Computed binding effects of successive edits to a minibinder against a peptidoglycan-binding domain

The target is a peptidoglycan-binding domain-containing protein from Eubacterium, and the binder is a minibinder of 87 residues.

Target sequence: MEMTLTQVQEALKLCNYAPGTVDGYDGPETQAAVRRTQEGYDIEADGIAGPVTKEHLSKQVRGIQAQLNAKGCGCPVDGLPGPLTDAAEDTAGRFWTRR

Starting binder sequence, the first baseline: SEVEELREMVLEAVEELKKEGYGKIAEVFEEINKKDKRALIQALVIFIFLKDKLDKGVSAEDALKELKSQSQSEEFKKLVDLVLKAL

Predicted structure:
């Protein structure tokens, strides 16, 4: 299932690519965040979240979800952003930033 | 220690729950705060999810049911059920 633009922005935020506001608008901060993920995936860095970019981003989200579940956070491992995954990551961020 | 830091975070959640009128839920979190590191992490996830939904006007019952439906972890869902029963 293909991510919407809002889901792409949520996934970028989850992966710490700083997409700006999660508002469904493909603005310059979102495009810059997409470009940074593309550079990290070693694919064409055009700032456009096409199908290949979305597949790589989904795989990265799935990896984060698996790590969070290993700690007991209870989130799904489906490669899609969502409120339970967000709460799990927020918990992890609060805990690890105190270290 | 990590556990001590987690217990402090859970105590902060307990105090916020009491102030928001969720004293029965706060009592459940106090009991969870006696448990191991894994349970403490789960409690914080539940609290953060719940607070976000409450801030958006979702009832505590509906928020917790949604939380349970999104999880694939039986261990986590048992903890969510414990909180649900306190409502």
């Amino acid at each position: 299932m293909e991510m919407t633009l809002t889901q792409v922005q949520e996934a970028l935020k989850l992966c710490n690519y700083a997409p700006g506001t999660v508002d469904g608008y493909d603005g310059p901060e979102t495009q810059a965040a997409v470009r940074r993920t593309q550079e990290g995936y070693d694919i064409e860095a055009d700032g456009i979240a096409g199908p290949v970019t979305k597949e790589h981003l989904s795989k990265q989200v799935r990896g984060i979800q698996a790590q969070l579940n290993a700690k007991g956070c209870g989130c799904p491992v489906d490669g899609l952003p969502g409120p339970l995954t967000d709460a799990a990551e927020d918990t992890a961020g609060r805990f690890w930033t105190r270290r | 220690s990590e556990v001590e830091e987690l217990r402090e975070m859970v105590l902060e959640a307990v105090e916020e729950l009491k102030k928001e009128g969720y004293g029965k839920i706060a009592e459940v979190f106090e009991e969870i705060n006696k448990k191991d590191k894994r349970a403490l992490i789960q409690a914080l996830v539940i609290f953060i999810f719940l607070k976000d939904k409450l801030d958006k006007g979702v009832s505590a019952e509906d928020a917790l049911k949604e939380l349970k439906s999104q999880s694939q972890s039986e261990e986590f869902k048992k903890l969510v059920d414990l909180v649900l029963k306190a409502l």

Every effect on binding reported here comes from computationally scoring a modelled interface, not from an experiment, and the structures are models too.

The first round puts alanine in place of Ser1 and aspartate in place of Glu66. The pair is predicted to be a loss for binding, so the baseline stands. Ser1, at the start of the chain, has no steady contact with the target, and Glu66, on helix 4, only grazes the target's Pro83. The model places neither new side chain reliably. Contacts this slight do not explain the loss.

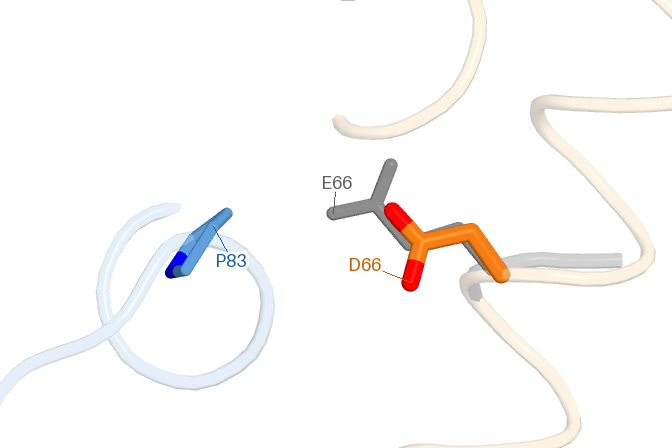
Aspartate (orange) in place of the binder's Glu66 (gray), with the target's Pro83 in blue. The close-ups each come from a single predicted structure, whose polar contacts are dashed; a bond that most other predictions lack is treated as absent in the text.

The next round combines valine in place of Leu6, leucine in place of Ile48 and alanine in place of Ser73. Annotation for the binder: this trio is predicted to make it bind the target worse than the baseline, which is kept. Leu6, on helix 1, packs against the target's Phe95. Ile48, on helix 3, packs against Ala87, Asp90, Thr91 and Arg94, while Ser73, in the loop before helix 5, lies lightly against Gly74. The replacements have no dependable pose. Valine's smaller side chain may cover Phe95 less well.

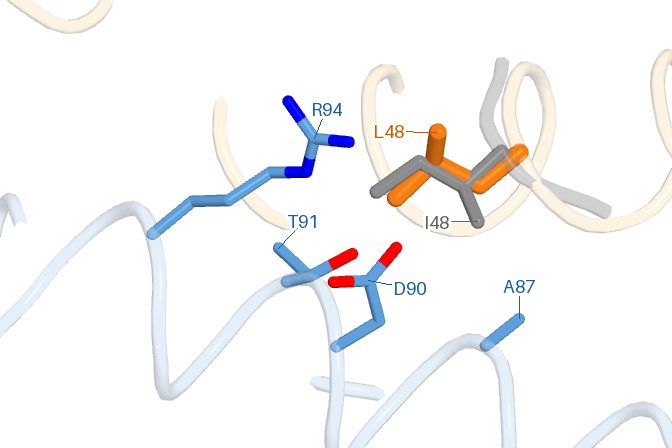
Leucine in place of the binder's Ile48, with the target's Ala87, Asp90, Thr91 and Arg94.

Asparagine in place of Leu6, valine in place of Phe49 and tyrosine in place of Phe76 are tried next. For this variant, predicted affinity is greatly decreased relative to the baseline, which does not change. Leu6 packs on the target's Phe95, Phe49 of helix 3 on Pro83, Leu84 and Ala87, and Phe76 of helix 5 on Cys73, Gly74 and Leu84. The new contacts are uncertain, but the edits put polar groups or less bulk at three hydrophobic contacts, which probably weakens them.

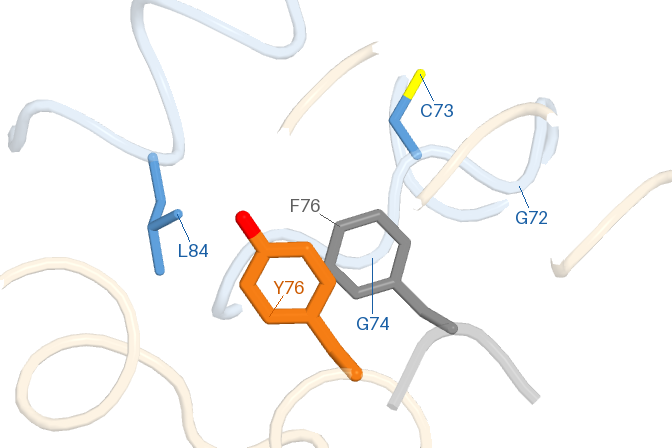
Tyrosine in place of the binder's Phe76, with the target's Gly72, Cys73, Gly74 and Leu84.

Now aspartate takes the place of Glu2, and alanine that of Ser71. If both edits are made, the binder is predicted to bind the target about equally well, and neither is carried forward. Glu2, on helix 1, barely reaches the target's Arg99; Asp2 forms a salt bridge with it and packs on Phe95. Ser71, in the loop after helix 4, gives up a hydrogen bond to the backbone of Gly74. Arg38, Gln70 and Phe76 each lose a contact as well. The new charge pairing may offset these losses.

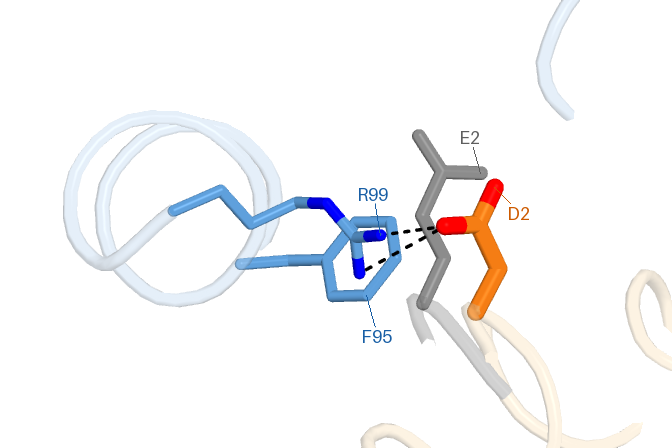
Aspartate in place of the binder's Glu2, with the target's Phe95 and Arg99.

The following round has lysine in place of Met9, isoleucine in place of Val45 and tryptophan in place of Phe49. Given these three edits, the binder is predicted to bind the target worse, and the baseline remains. Met9, on helix 1, packs on the target's Arg94. Val45, on helix 3, packs on Cys73, Ala87, Ala88 and Thr91, and Phe49 on Pro83, Leu84 and Ala87. The variant's own contacts cannot be read with confidence. Lysine would bring positive charge towards Arg94, a likely source of repulsion.

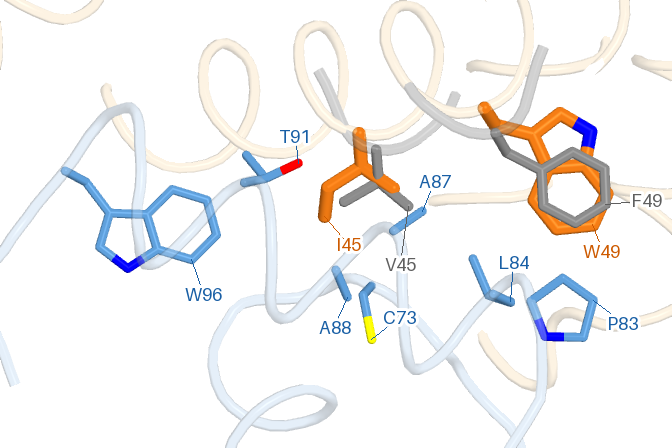
Isoleucine in place of the binder's Val45 and tryptophan in place of Phe49, with target residues including Cys73, Leu84, Ala87 and Thr91.

Isoleucine in place of Met9, phenylalanine in place of Glu66 and tyrosine in place of Phe76 make up the next variant. The predicted outcome is a loss of affinity, and the baseline is unchanged. Met9 rests on the target's Arg94, Glu66 only brushes Pro83, and Phe76 packs on Cys73, Gly74 and Leu84. The modelled positions of the replacements are too uncertain to interpret. Tyrosine's hydroxyl may suit the hydrophobic part of that last contact poorly.

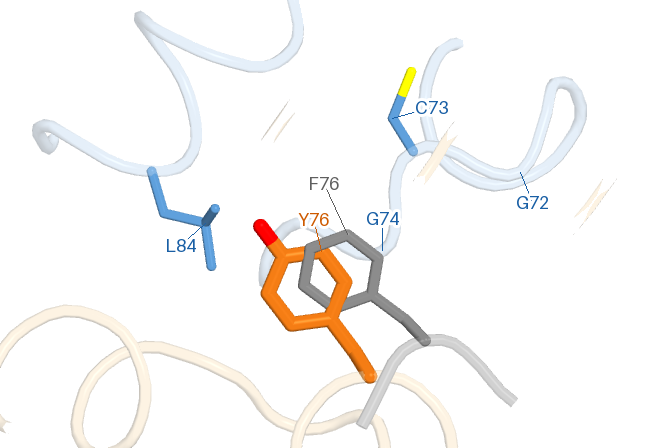
Tyrosine in place of the binder's Phe76, shown with the target's Gly72, Cys73, Gly74 and Leu84.

Threonine in place of Glu5, glutamine in place of Leu6 and tyrosine in place of Glu12 are, together, a predicted loss for binding, and the baseline is retained. All three positions are on helix 1. Glu5 lightly touches the target's Phe95, Leu6 packs on it, and Glu12 has no steady contact. No trustworthy placement is available for the new residues. Polar glutamine is probably a weaker partner than leucine for an aromatic ring.

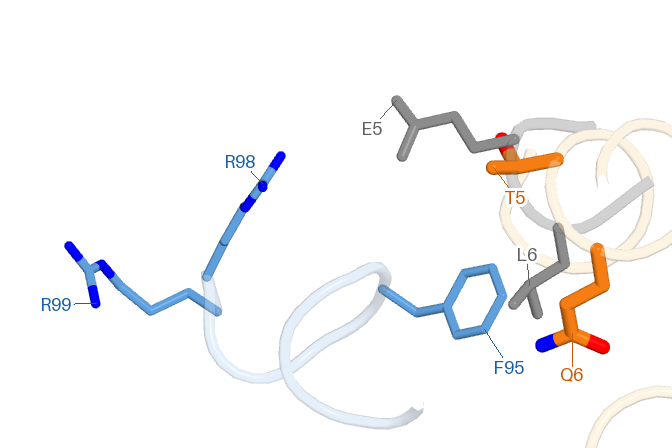
Threonine in place of the binder's Glu5 and glutamine in place of Leu6, with the target's Phe95, Arg98 and Arg99.

Another round pairs asparagine in place of Gln42 with lysine in place of Leu67. Annotation for the binder: the pair is predicted to make it bind the target far worse, so neither edit is kept. Gln42, on helix 3, hydrogen-bonds to the backbone of the target's Gly72, and Leu67, on helix 4, packs on Leu84. How the new side chains sit is unclear. Asparagine is shorter and lysine carries a charge, so both contacts are probably weakened.

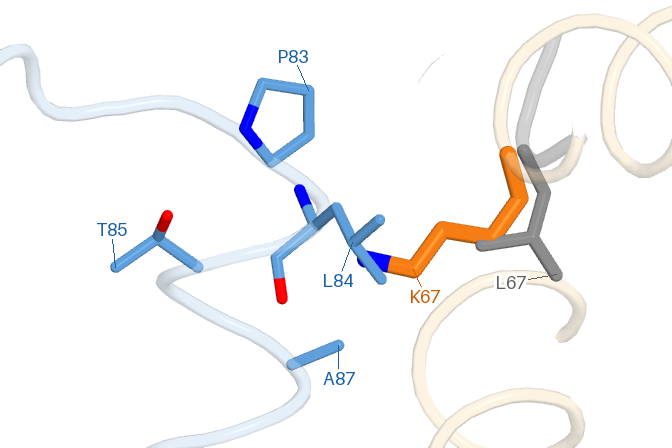
Lysine in place of the binder's Leu67, laid onto the earlier design's pose, with the target's Pro83, Leu84, Thr85 and Ala87.

Glutamate in place of Ser1 is combined with alanine in place of Ile41. For this variant, predicted affinity is greatly decreased relative to the baseline, which stays in place. Ser1 makes no steady contact. Ile41, on helix 3, lies lightly against the target's Lys71, Cys73 and Thr91. The model is not sure of either new side chain. Alanine removes most of isoleucine's hydrophobic bulk, which may matter here, though such light contacts hardly account for so large a drop.

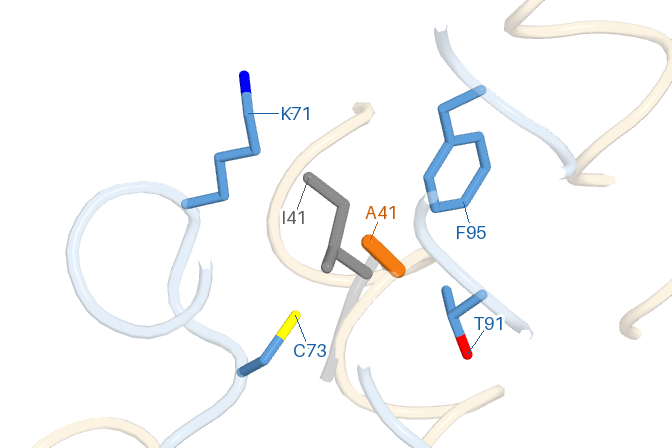
Alanine in place of the binder's Ile41, with the target's Lys71, Cys73, Thr91 and Phe95.

Arginine in place of Lys37 and leucine in place of Ile48 follow. If both are made, the binder is predicted to bind the target worse, and the baseline holds. Lys37, on helix 3, has no steady contact with the target, whereas Ile48 packs on Ala87, Asp90, Thr91 and Arg94. The contacts after the edits remain unresolved. Leucine is as hydrophobic as isoleucine but differently branched, so a poorer fit is possible.

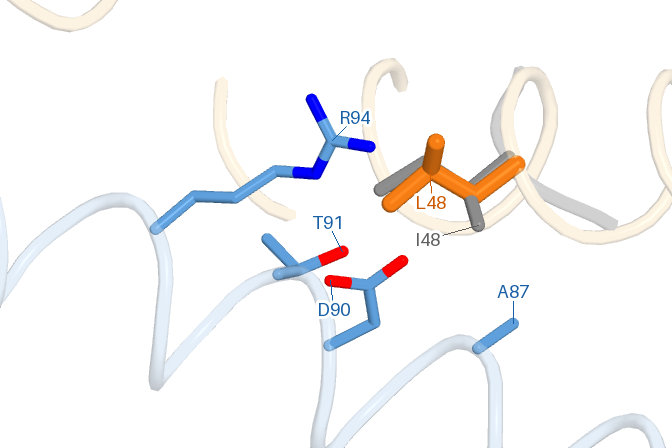
Leucine in place of the binder's Ile48, close to the target's Ala87, Asp90, Thr91 and Arg94.

In this round alanine replaces Leu67 and glutamate replaces Gln70, both on helix 4. Given the two edits, the binder is predicted to bind the target far better, and both are carried into a new baseline. Ala67 only skims the target's Leu84, on which Leu67 had packed. Glu70 keeps the hydrogen bond to the backbone of Leu84 and the packing on that residue, and adds packing on Pro83. Elsewhere, Ile41 now packs on Cys73 and Gln72 hydrogen-bonds to the backbone of Val77, while Arg38 loses its packing on Gly72. The added contacts probably outweigh those lost, but the two edits are not separated.

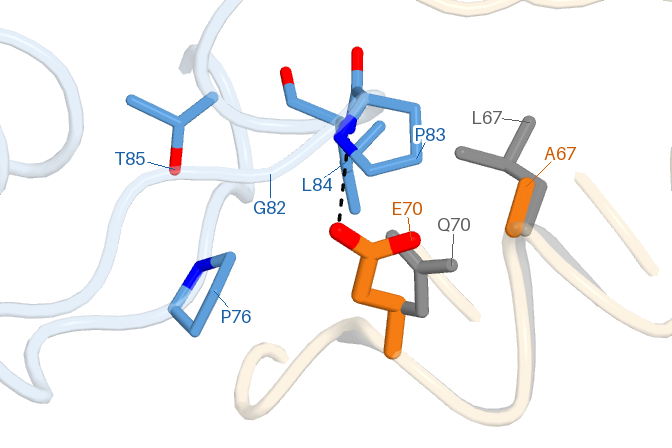
Alanine in place of the binder's Leu67 and glutamate in place of Gln70, with target residues including Pro83 and Leu84.

On that baseline, phenylalanine takes the place of Lys53 and alanine that of Leu87. The predicted outcome is a gain of affinity, and both edits join the baseline. Lys53, on helix 3, packs on the target's Pro83, and so does Phe53. Residue 87, at the chain's end, has no steady contact before or after. Met9 loses its packing on Arg94. An aromatic ring probably suits proline better than a charged chain does.

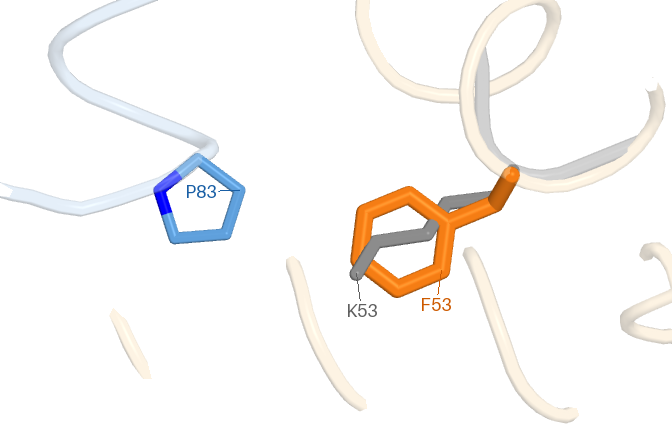
Phenylalanine in place of the binder's Lys53, with the target's Pro83.

Next come tyrosine in place of Glu2 and phenylalanine in place of Ile41. The pair is predicted to be a large loss for binding, and the baseline is left alone. Tyr2 packs on the target's Phe95, as Glu2 does. Phe41 trades contacts with Cys73 and Trp96 for others with Lys71, Thr91 and Ala92. Met9, Gln42 and Leu44 gain packing, but Glu5 loses its salt bridge with Arg99, which may be part of the cost.

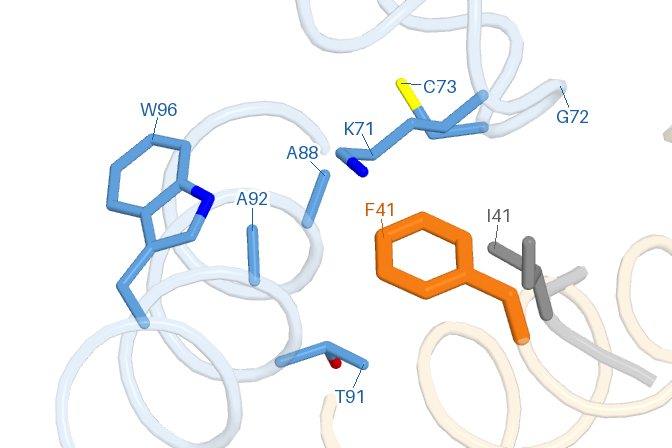
Phenylalanine in place of the binder's Ile41, with target residues including Lys71, Cys73, Thr91 and Trp96.

Glutamine in place of Glu5 is joined by isoleucine in place of Phe49. Annotation for the binder: the two edits are predicted to make it bind the target worse, and the baseline persists. Glu5 packs on the target's Phe95 and Arg99 and forms a salt bridge with Arg99; Gln5 has no steady contact. Ile49 still packs on Leu84 and Ala87 but no longer on Pro83. Uncharged glutamine cannot form the salt bridge, a likely contributor.

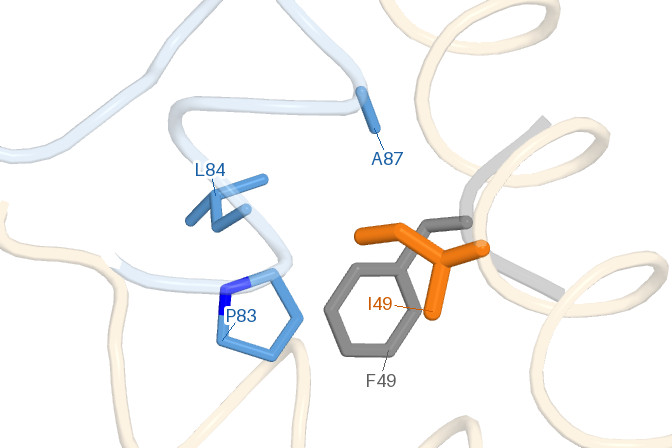
Isoleucine in place of the binder's Phe49, with the target's Pro83, Leu84 and Ala87.

Tyrosine in place of Glu2, arginine in place of Gln42 and histidine in place of Ser71 make up the following variant. Its predicted affinity is greatly decreased relative to the baseline, which is kept. Tyr2 still packs on the target's Phe95. Arg42 loses the hydrogen bond to the backbone of Gly72, and His71 the one to Gly74. Phe49 and Glu70 also lose contacts, including Glu70's hydrogen bond to Leu84. The larger side chains at 42 and 71 may not fit where the smaller ones did.

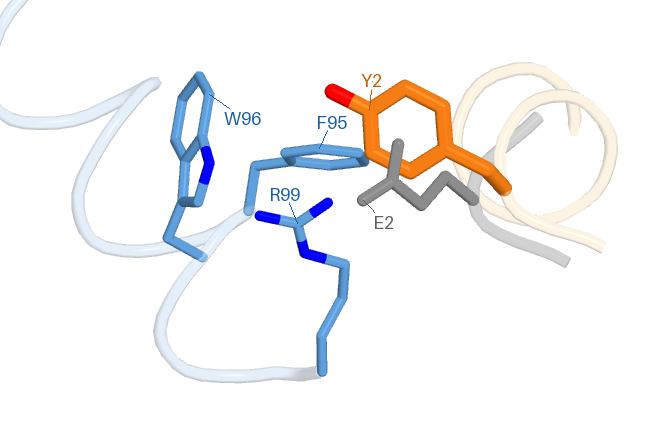
Tyrosine in place of the binder's Glu2, with the target's Phe95, Trp96 and Arg99.

Tyrosine in place of Glu5 and aspartate in place of Ser71 are tested together. If both are made, the binder is predicted to bind the target far worse, so the baseline does not move. Tyr5 packs on the target's Phe95 but loses the salt bridge with Arg99. Asp71 packs on Pro76, gives up the hydrogen bond to Gly74 and sits close to the target's Asp78. Ile41, Phe49 and Glu70 each lose a contact. One lost charge pair and one repulsive pairing offer a plausible reason.

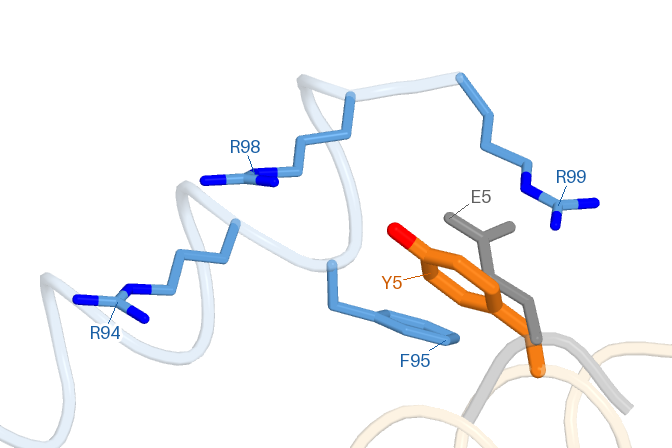
Tyrosine in place of the binder's Glu5, with the target's Arg94, Phe95, Arg98 and Arg99.

Tryptophan in place of Leu6 is combined with leucine in place of Val45. Given these edits, the binder is predicted to bind the target far worse, and the baseline is retained. Trp6 still packs on the target's Phe95. Leu45 keeps all of valine's contacts and adds Leu84. Gln42, Leu44 and Ser73 gain packing, while Glu2 and Ile41 each lose a contact. This tally does not explain so large a loss.

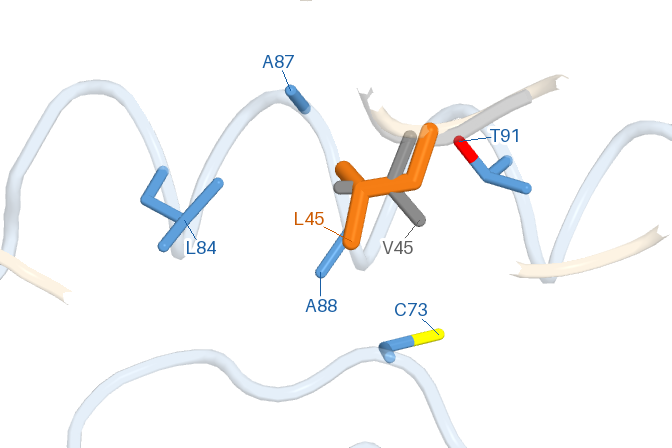
Leucine in place of the binder's Val45, with the target's Cys73, Leu84, Ala87, Ala88 and Thr91.

Phenylalanine in place of Lys37, isoleucine in place of Arg38 and serine in place of Ile48 all fall on helix 3. The predicted outcome for the trio is a gain of affinity over the baseline, and all three edits are adopted. Lys37 had no steady contact; Phe37 packs on the target's Phe95 and Trp96. Ile38 loses arginine's hydrogen bond to the backbone of Ala70. Ser48 gives up packing on Thr91 and Arg94, keeps Ala87 and hydrogen-bonds to Asp90. Met9 packs on Arg94 again, and the backbones of Leu44 and Val45 hydrogen-bond to Thr91. The new aromatic contacts are a likely contributor, but no edit is isolated.

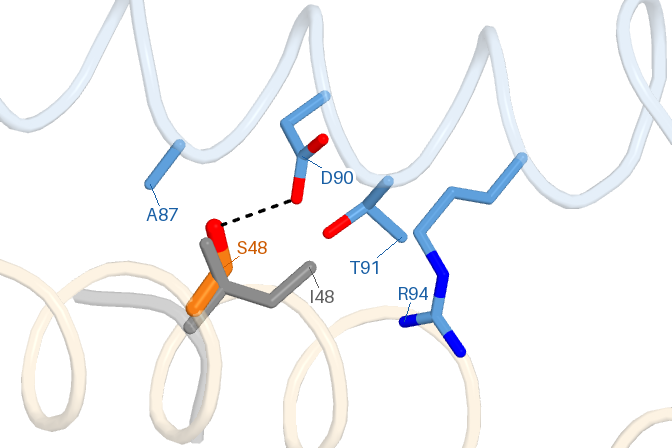
Serine in place of the binder's Ile48, with the target's Ala87, Asp90, Thr91 and Arg94.

The best design overall is this last baseline, predicted to bind far better than the starting design. It carries Phe37, Ile38, Ser48, Phe53, Ala67, Glu70 and Ala87.

Final binder sequence: SEVEELREMVLEAVEELKKEGYGKIAEVFEEINKKDFIALIQALVIFSFLKDFLDKGVSAEDALKEAKSESQSEEFKKLVDLVLKAA

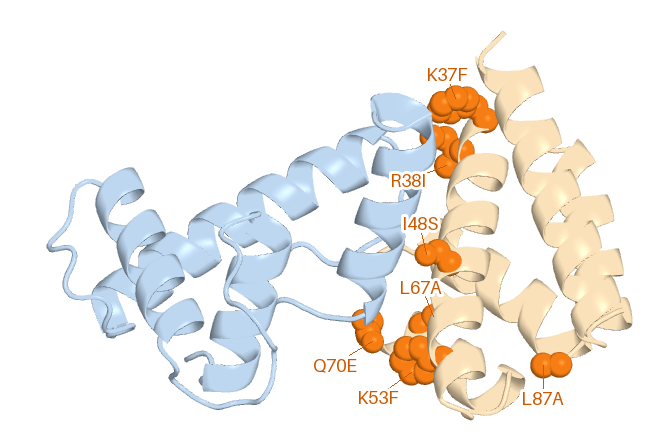
The whole final complex, with the target in pale blue, the binder in pale orange and the side chains that differ from the start as orange spheres.

Taken together, the predictions favor a binder that covers the target's hydrophobic surface closely and meets its charges and exposed backbone with matching polar groups. Because every round combines edits, these lessons describe positions and tendencies, not proven single effects. Around Phe95 and Trp96, they favor leucine at 6 and an aromatic side chain at 37; valine, asparagine, glutamine and tryptophan at 6 all appear in losing sets. Around Cys73, Pro83, Leu84 and Ala87, they favor isoleucine at 41, valine at 45, and phenylalanine at 49, 53 and 76. Substitutes at 41, 45, 49 and 76 come only with losses, even when similar in character, so fit seems to matter as well as hydrophobicity.

Among polar positions, an acid at 5 suits Arg99, and at 2 aspartate is tolerated where tyrosine accompanies large losses. Glutamine at 42 and glutamate at 70 hydrogen-bond to the target's backbone. Serine at 71 does too, though alanine there, alongside Asp2, costs nothing overall. Serine at 48 can pair with Asp90, while leucine there appears only in losing sets.

The edits to avoid, with the same doubt, are lysine at 9, near Arg94; lysine at 67, against Leu84; aspartate at 71, near Asp78; and bulkier side chains at 42 and 71, where a hydrogen bond to the backbone is lost.